# Substitutions in a nanobody against a DUF6953 family protein from Rhizobium fredii

Target, DUF6953 family protein (possibly one domain of it): MTAKANDVAAWMMDALAADGTLYQDVAASSVADRFGQDFLIINANGNFGLSKAVLAAFNKLSGDNVVWSKSERCWRFRQDYDLPGRQQP

Starting binder, a 119-residue nanobody: EVQLVESGGGVVQPGGSLRLSCAASGSTSGIVYMAWYRQAPGKQRELVALIFSNGNTYSADSVKGRFTISRVNAKDTVYLQMNSLRPEDTALYYCYMLQPRGGSYLHYWGQGTLVTVSS

Residues are numbered sequentially along each chain, not by an antibody scheme. All structures and binding outcomes here come from computer prediction; none was measured at the bench.

The target site combines helical residues (Asp7, Ala10, Met13, Asp14, Ala17, Leu61), the strand residue Phe77, and loop residues including Asn65 and Gln79. In the starting model, the binder's CDR1 residues Val32 and Tyr33 lie against Phe77. CDR2 covers Met13, Leu61 and Asn65 with Phe52, and reaches Asp7 with Tyr58. CDR3 runs along Ala17, Gly20, Phe77 and Gln79. This design is the first baseline.

## 1. Gly103Val

Gly103 sits in CDR3, where its backbone hydrogen-bonds to target Gln79. The substitution adds a branched side chain at that point. The mutant is much less likely to bind, by the model, and the baseline stands. Its placement is too uncertain for new contacts to be read. A probable reason is bulk: glycine has no side chain to accommodate beside Gln79, whereas valine does.

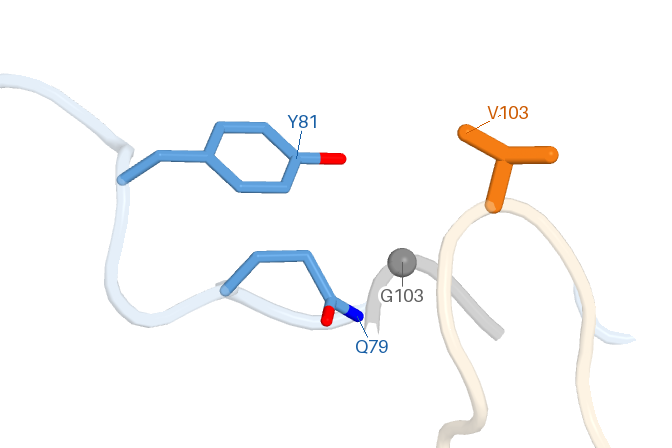
Close-up of Gly103Val near target Gln79 and Tyr81, with the old side chain in gray, the new one in orange and the target's residues in blue. The close-ups each come from a single predicted structure, whose polar contacts are dashed; a bond that most other predictions lack is treated as absent in the text.

## 2. Asn56Ser

Asn56, in CDR2, uses its side chain to hydrogen-bond to the target backbone at Lys60 and Leu61. Serine is also polar, but shorter. Predicted affinity falls, so the baseline is unchanged. The model does not settle on a reliable pose, leaving the fate of those bonds unknown. Serine may simply be too short to replace them.

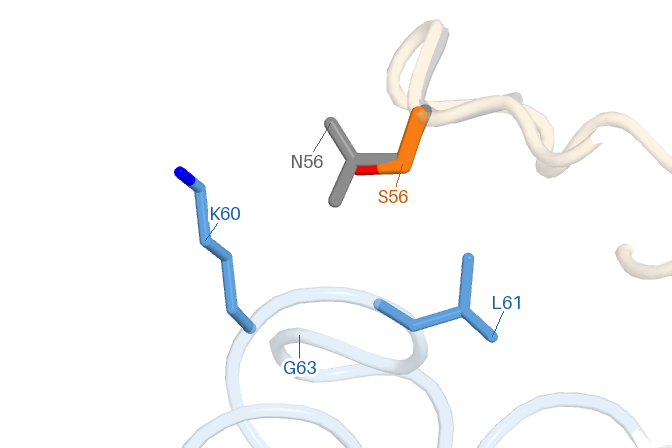
Close-up of Asn56Ser with target Lys60, Leu61 and Gly63.

## 3. Tyr58Ser

Tyr58 lies at the far end of CDR2. Its ring rests against target Asn6, Ala10 and Leu61, and its hydroxyl hydrogen-bonds to Asp7. Serine keeps a hydroxyl but has no ring. The mutant ranks lower than the baseline, which is retained. No dependable contacts can be described for Ser58. The loss of the large aromatic surface is a likely contributor.

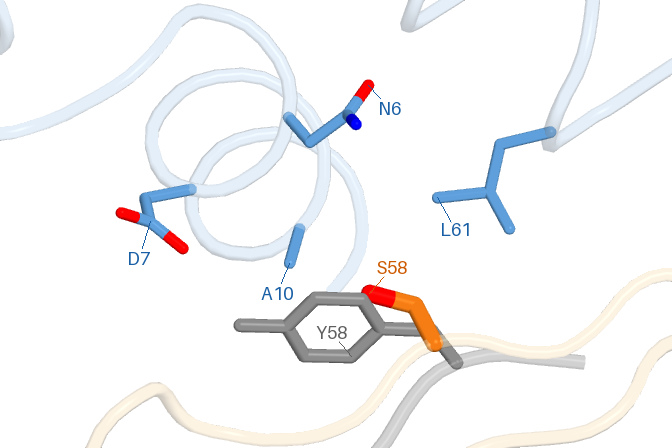
Close-up of Tyr58Ser with target Asn6, Asp7, Ala10 and Leu61.

## 4. His107Gly

His107, late in CDR3, hydrogen-bonds through its side chain to the backbone of target Ala17. Glycine leaves only the main chain at this position. By the model, binding becomes much less likely, and the baseline holds. The predicted pose is not firm enough to show what replaces the contact. Glycine has no side chain with which to make the histidine's hydrogen bond, which probably matters here.

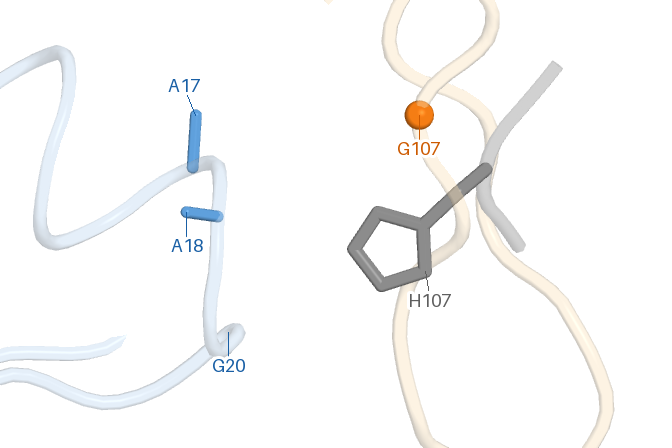
Close-up of His107Gly with target Ala17, Ala18 and Gly20.

## 5. Ser53Leu, Asn56Arg, Leu98Arg and Gly102Asp

This mutant carries two substitutions in CDR2 and two in CDR3. Ser53 hydrogen-bonds to target Asn65, and Asn56 to the backbone of Lys60 and Leu61. Leu98 lies against Phe77, while Gly102 only grazes Gln79. The combination ranks far lower than the baseline, which carries forward. None of the four new residues has a trustworthy placement. Exchanging greasy Leu98 for a charged arginine beside Phe77 may hurt, but the four effects cannot be separated.

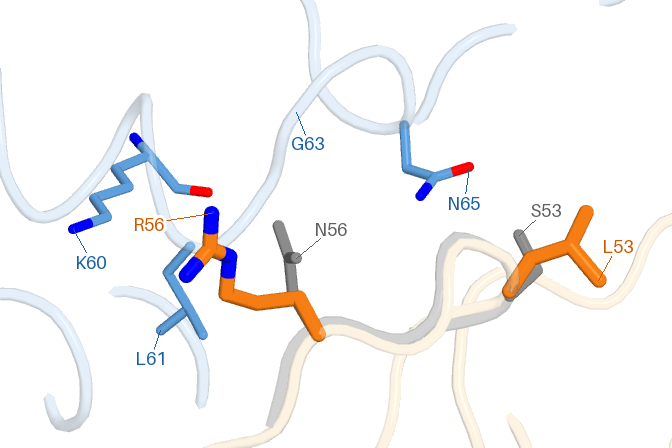
Close-up of Asn56Arg and Ser53Leu, with the variant laid onto the earlier design's pose, near target Lys60, Leu61, Gly63 and Asn65.

## 6. Arg101Lys

Arg101 is a CDR3 residue that makes only slight contact with target Gln79. Lysine preserves the positive charge on a different side chain. Predicted affinity rises, and this mutant becomes the new baseline. Lys101 touches Gln79 as lightly as arginine did, so the contacts do not explain the gain.

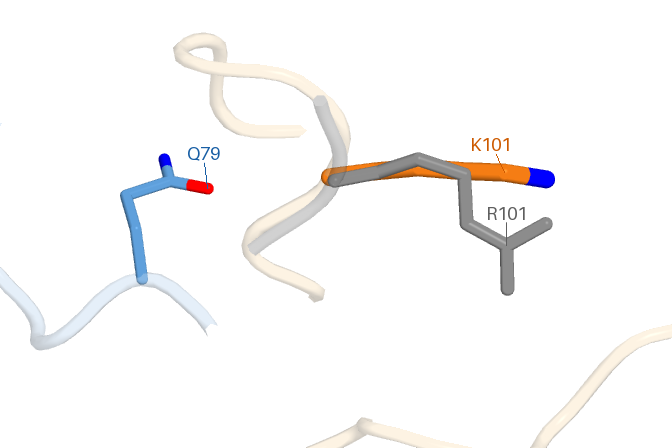
Close-up of Arg101Lys with target Gln79.

## 7. Gly103Leu

The baseline, now with Lys101, still has Gly103 hydrogen-bonding through its backbone to target Gln79. Leucine introduces a larger, flexible greasy side chain. The mutant is far less likely to bind, by the model, and is not carried forward. Its contacts cannot be read with confidence. As with valine at this position, added bulk beside Gln79 is the simplest explanation.

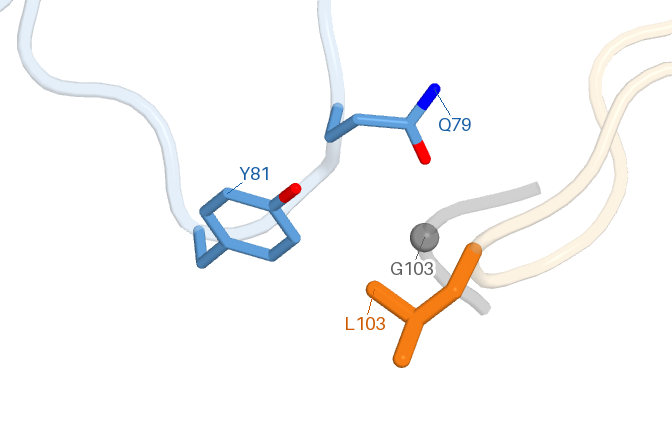
Close-up of Gly103Leu with target Gln79 and Tyr81.

## 8. Phe52Ile

Phe52 is a central CDR2 residue, packed against target Met13, Leu61, Ser62, Asn65 and Phe77. Isoleucine is smaller and not aromatic, but still hydrophobic. The mutant ranks level with the baseline, which stays in place. Ile52 keeps contact with Met13 and Asn65 while giving up the other three. Its retained greasy character may be enough to offset the smaller surface.

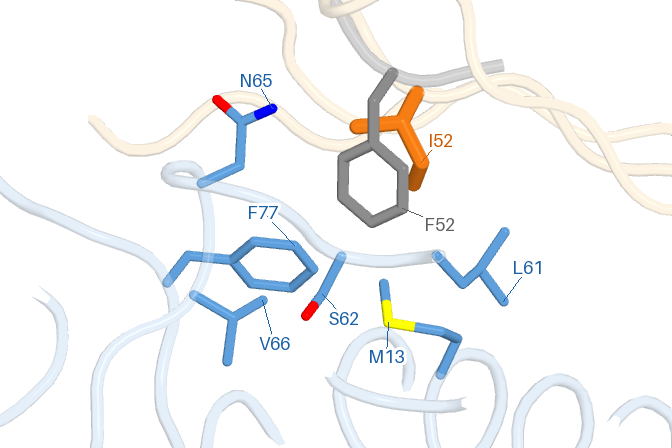
Close-up of Phe52Ile with target Met13, Leu61, Ser62, Asn65, Val66 and Phe77.

## 9. Phe52Ser

The same Phe52, with the same five target neighbors, is here replaced by small, polar serine. Predicted affinity falls, and the baseline remains. Ser52 makes only a faint contact with Leu61. Elsewhere, binder Val32 gains packing against Asn65, but Asn56 loses its hydrogen bond to the backbone of Leu61. Serine probably offers too little hydrophobic surface for this patch.

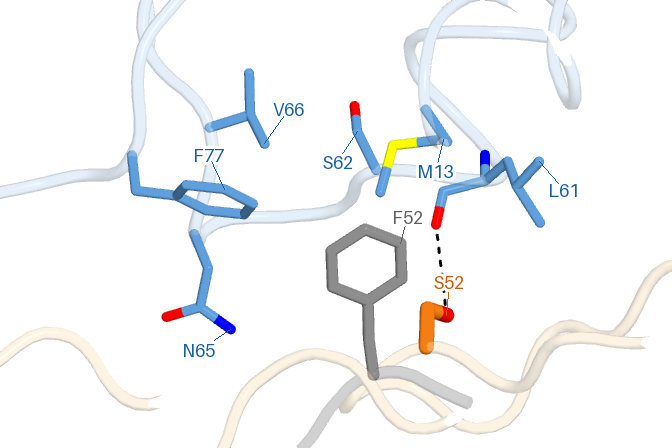
Close-up of Phe52Ser with target Met13, Leu61, Ser62, Asn65, Val66 and Phe77.

## 10. Tyr33Trp, Leu50Val, Lys101Arg and Tyr105Ile

These substitutions span all three CDRs. Tyr33 lies against target Met13, Ala17 and Phe77; Leu50 against Leu61. Lys101 barely meets Gln79. Tyr105 is packed against Gly20 and Phe77, and its side chain hydrogen-bonds to the backbone of Phe77. The mutant ranks far below the baseline, which is kept. With no reliable pose, the loss cannot be traced to contacts or assigned to any one substitution.

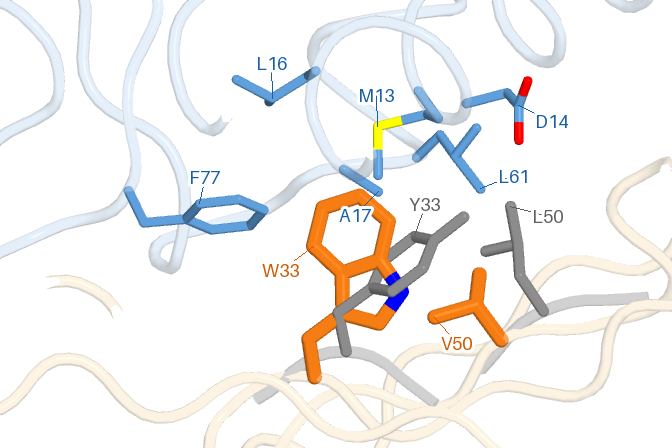
Close-up of Tyr33Trp and Leu50Val with target Met13, Asp14, Leu16, Ala17, Leu61 and Phe77.

## 11. Tyr58Ile

In the baseline, Tyr58 hydrogen-bonds to target Asp7 and rests against Ala10 and Leu61. Isoleucine is hydrophobic but has neither ring nor hydroxyl. Binding is predicted to be much less likely, leaving the baseline as it was. The position of Ile58 is unresolved. Isoleucine cannot hydrogen-bond to Asp7 through its side chain, a plausible part of the penalty.

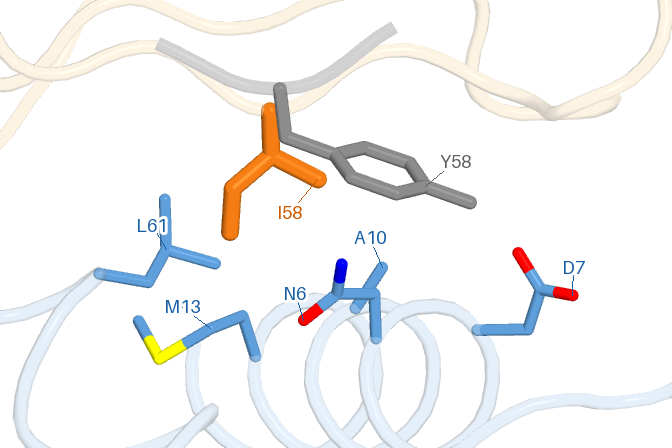
Close-up of Tyr58Ile, with the variant laid onto the earlier design's pose, near target Asn6, Asp7, Ala10, Met13 and Leu61.

## 12. Tyr105Ile

Here the CDR3 substitution at Tyr105 is tested alone. The tyrosine lies against target Gly20 and Phe77 and hydrogen-bonds to the backbone of Phe77. Predicted affinity rises sharply, making this mutant the new baseline. Ile105 preserves both packing contacts without the hydrogen bond. Val32 now meets Asn65, Pro100 meets Phe77, and His107 rests against Ala18. In exchange, Asn56 loses its bond to the Leu61 backbone and His107 its bond to the Ala17 backbone. The smaller side chain may let its neighbors settle more favorably.

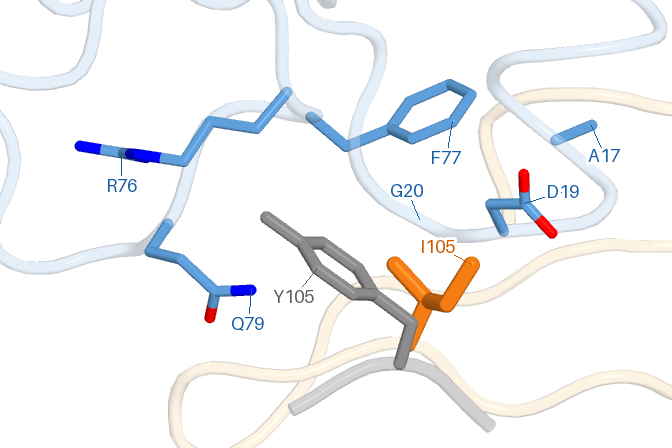
Close-up of Tyr105Ile with target Ala17, Asp19, Gly20, Arg76, Phe77 and Gln79.

## 13. Ser29Phe, Pro100Tyr, Ile105Tyr and His107Lys

One CDR1 substitution joins three in CDR3. Ser29 has no lasting target contact; Pro100 touches Phe77, Ile105 lies against Gly20 and Phe77, and His107 against Ala18. The mutant is much less likely to bind, by the model, so the baseline persists. Its new contacts are indeterminate. Restoring bulkier Tyr105 could contribute, given the preceding comparison, but the other three changes prevent a firm assignment.

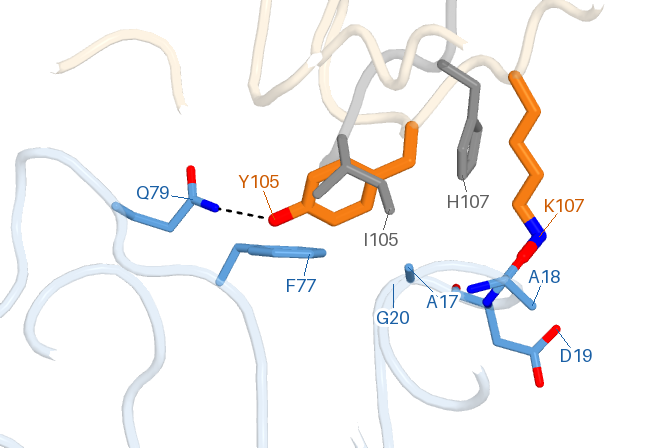
Close-up of Ile105Tyr and His107Lys with target Ala17, Ala18, Asp19, Gly20, Phe77 and Gln79.

## 14. Tyr33Phe, Leu50Arg, Ser53Arg and Ser104Asp

Tyr33 lies against target Met13, Ala17 and Phe77, and Leu50 against Leu61. Ser53 hydrogen-bonds to Asn65, while Ser104 bonds to Gln79 through its backbone. Together, the substitutions send predicted affinity down steeply; the baseline is retained. The model offers no secure view of the altered interface. Placing charged arginine where Leu50 meets greasy Leu61 is one possible cost, though not an isolated one.

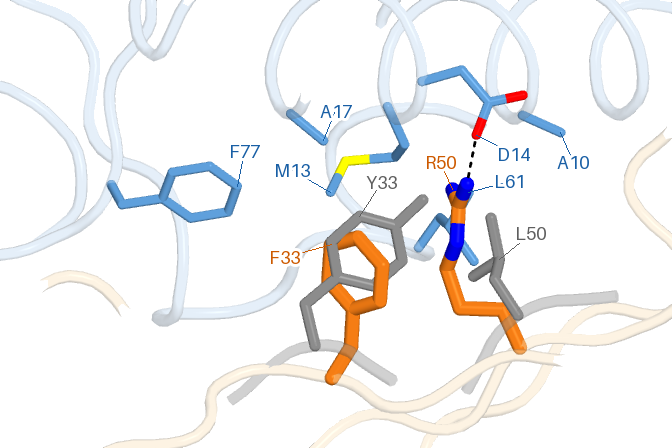
Close-up of Tyr33Phe and Leu50Arg with target Ala10, Met13, Asp14, Ala17, Leu61 and Phe77.

## 15. Asn54Val, Asn56Tyr, Tyr58Asp and Ser104Val

Asn54 hydrogen-bonds to the target backbone at Leu61; Asn56 does so at Lys60 and rests against Leu61. Tyr58 packs beside Asn6, Asp7 and Ala10 and hydrogen-bonds to Asp7. Ser104 contributes a backbone hydrogen bond to Gln79. This mutant ranks far lower, and the baseline does not change. No replacement contacts can be trusted. Asp58 would bring a second negative charge near Asp7, a possible source of repulsion within an unresolved group effect.

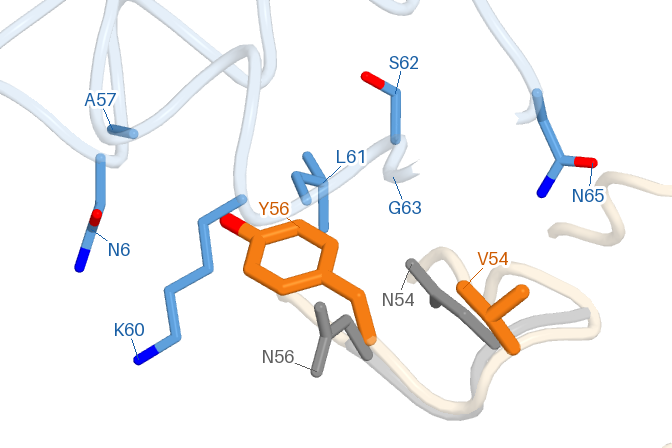
Close-up of Asn56Tyr and Asn54Val, with the variant laid onto the earlier design's pose, near target Asn6, Ala57, Lys60, Leu61, Ser62, Gly63 and Asn65.

## 16. His107Gln

In the current baseline, His107 rests against target Ala18. Glutamine is polar and uncharged, with a flexible side chain. The model predicts essentially unchanged binding, so the baseline is kept. Gln107 hydrogen-bonds to the backbone of Ala17 and Ala18, and binder Leu47 gains packing against Asp14. The new hydrogen bonds may roughly compensate for the lost histidine packing.

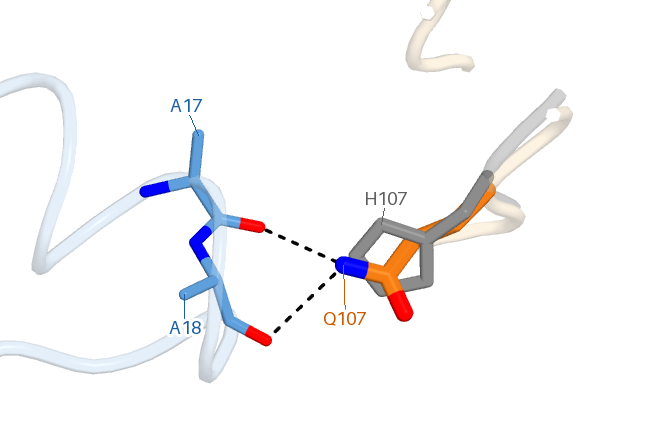
Close-up of His107Gln with target Ala17 and Ala18.

## 17. Tyr33His, Tyr96His, Ser104Phe and His107Gln

Tyr33 lies against target Met13, Ala17 and Phe77, whereas Tyr96 has only slight contact with Ala17. Ser104 hydrogen-bonds to Gln79 through its backbone, and His107 packs against Ala18. The mutant ranks higher and becomes the new baseline.

The binder's pose shifts. His33 now meets Asn65 and Phe77, and His96 hydrogen-bonds to the backbone of Ala17 and Ala18. Phe104 keeps its backbone bond to Gln79, while Gln107 bonds to the Asp19 backbone and packs there. Ile31 gains contact with Gln79 and Asp80. Val32 loses Asn65 and Phe77, and Tyr37 exchanges its side-chain bond to Asp14 for one to that residue's backbone. Polar His96 may help by bonding to the exposed backbone, but the gain belongs to the group. Gln107 alone gave no clear improvement.

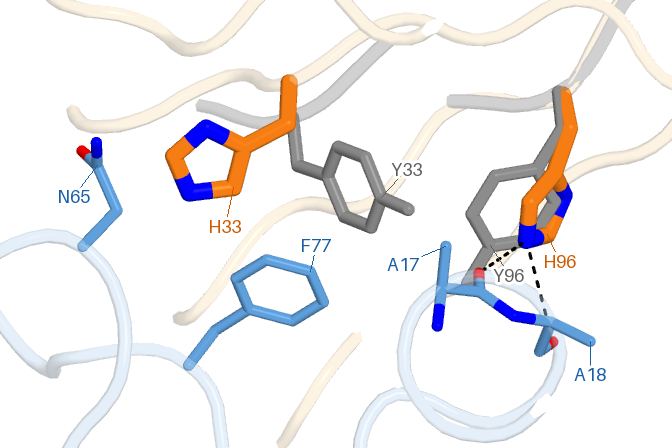
Close-up of Tyr33His and Tyr96His, with the old binder laid onto the new pose, near target Ala17, Ala18, Asn65 and Phe77.

## Overall best design

The mutant from section 17 is the overall best, with predicted affinity far above the start. It combines Tyr33His, Tyr96His, Arg101Lys, Ser104Phe, Tyr105Ile and His107Gln.

Final binder: EVQLVESGGGVVQPGGSLRLSCAASGSTSGIVHMAWYRQAPGKQRELVALIFSNGNTYSADSVKGRFTISRVNAKDTVYLQMNSLRPEDTALYYCHMLQPKGGFILQYWGQGTLVTVSS

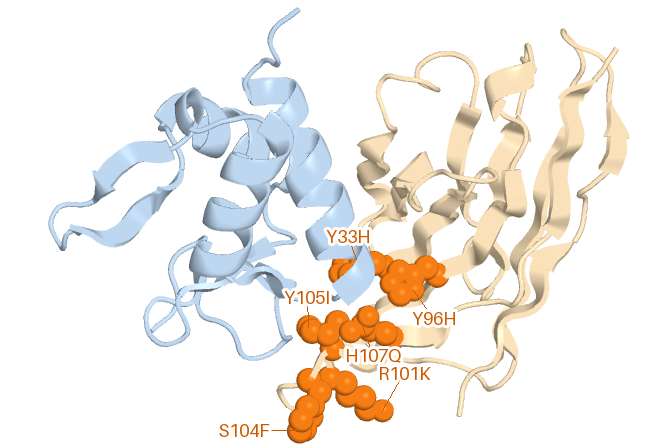
The whole final complex, with the target in pale blue, the binder in pale orange and the side chains that differ from the start shown as orange spheres.

## What this target wants from a binder

The predictions favor a CDR3 that follows Gln79 with its backbone. In the final model, residues 101 to 104 all bond to it this way. Position 103 should stay glycine: valine and leucine each bring a large predicted loss. Lysine is preferred to arginine at 101, for no visible reason.

Position 105 favors compact, greasy isoleucine over tyrosine beside Gly20, although isoleucine did not rescue the group in section 10. Position 107 suits a polar side chain that can reach the helix end around Ala17 to Asp19. Histidine and glutamine score alike, glycine fails badly, and lysine is untested alone.

In CDR2, position 52 needs hydrophobic surface: phenylalanine and isoleucine are comparable, serine worse. Tyrosine is the best residue tried at 58, even though its final contacts are with Met13 and Leu61 rather than Asp7. Asparagine beat serine at 56 in the starting design, but makes no listed contact in the final one, so its continuing value is uncertain.

Histidines at 33 and 96 and phenylalanine at 104 arrived together, so their separate merits remain open. Arginine at 50 or 98, beside greasy target residues, and added aspartates at 58, 102 or 104 appear only in losing groups. Avoiding them is a reasonable precaution, not an isolated finding.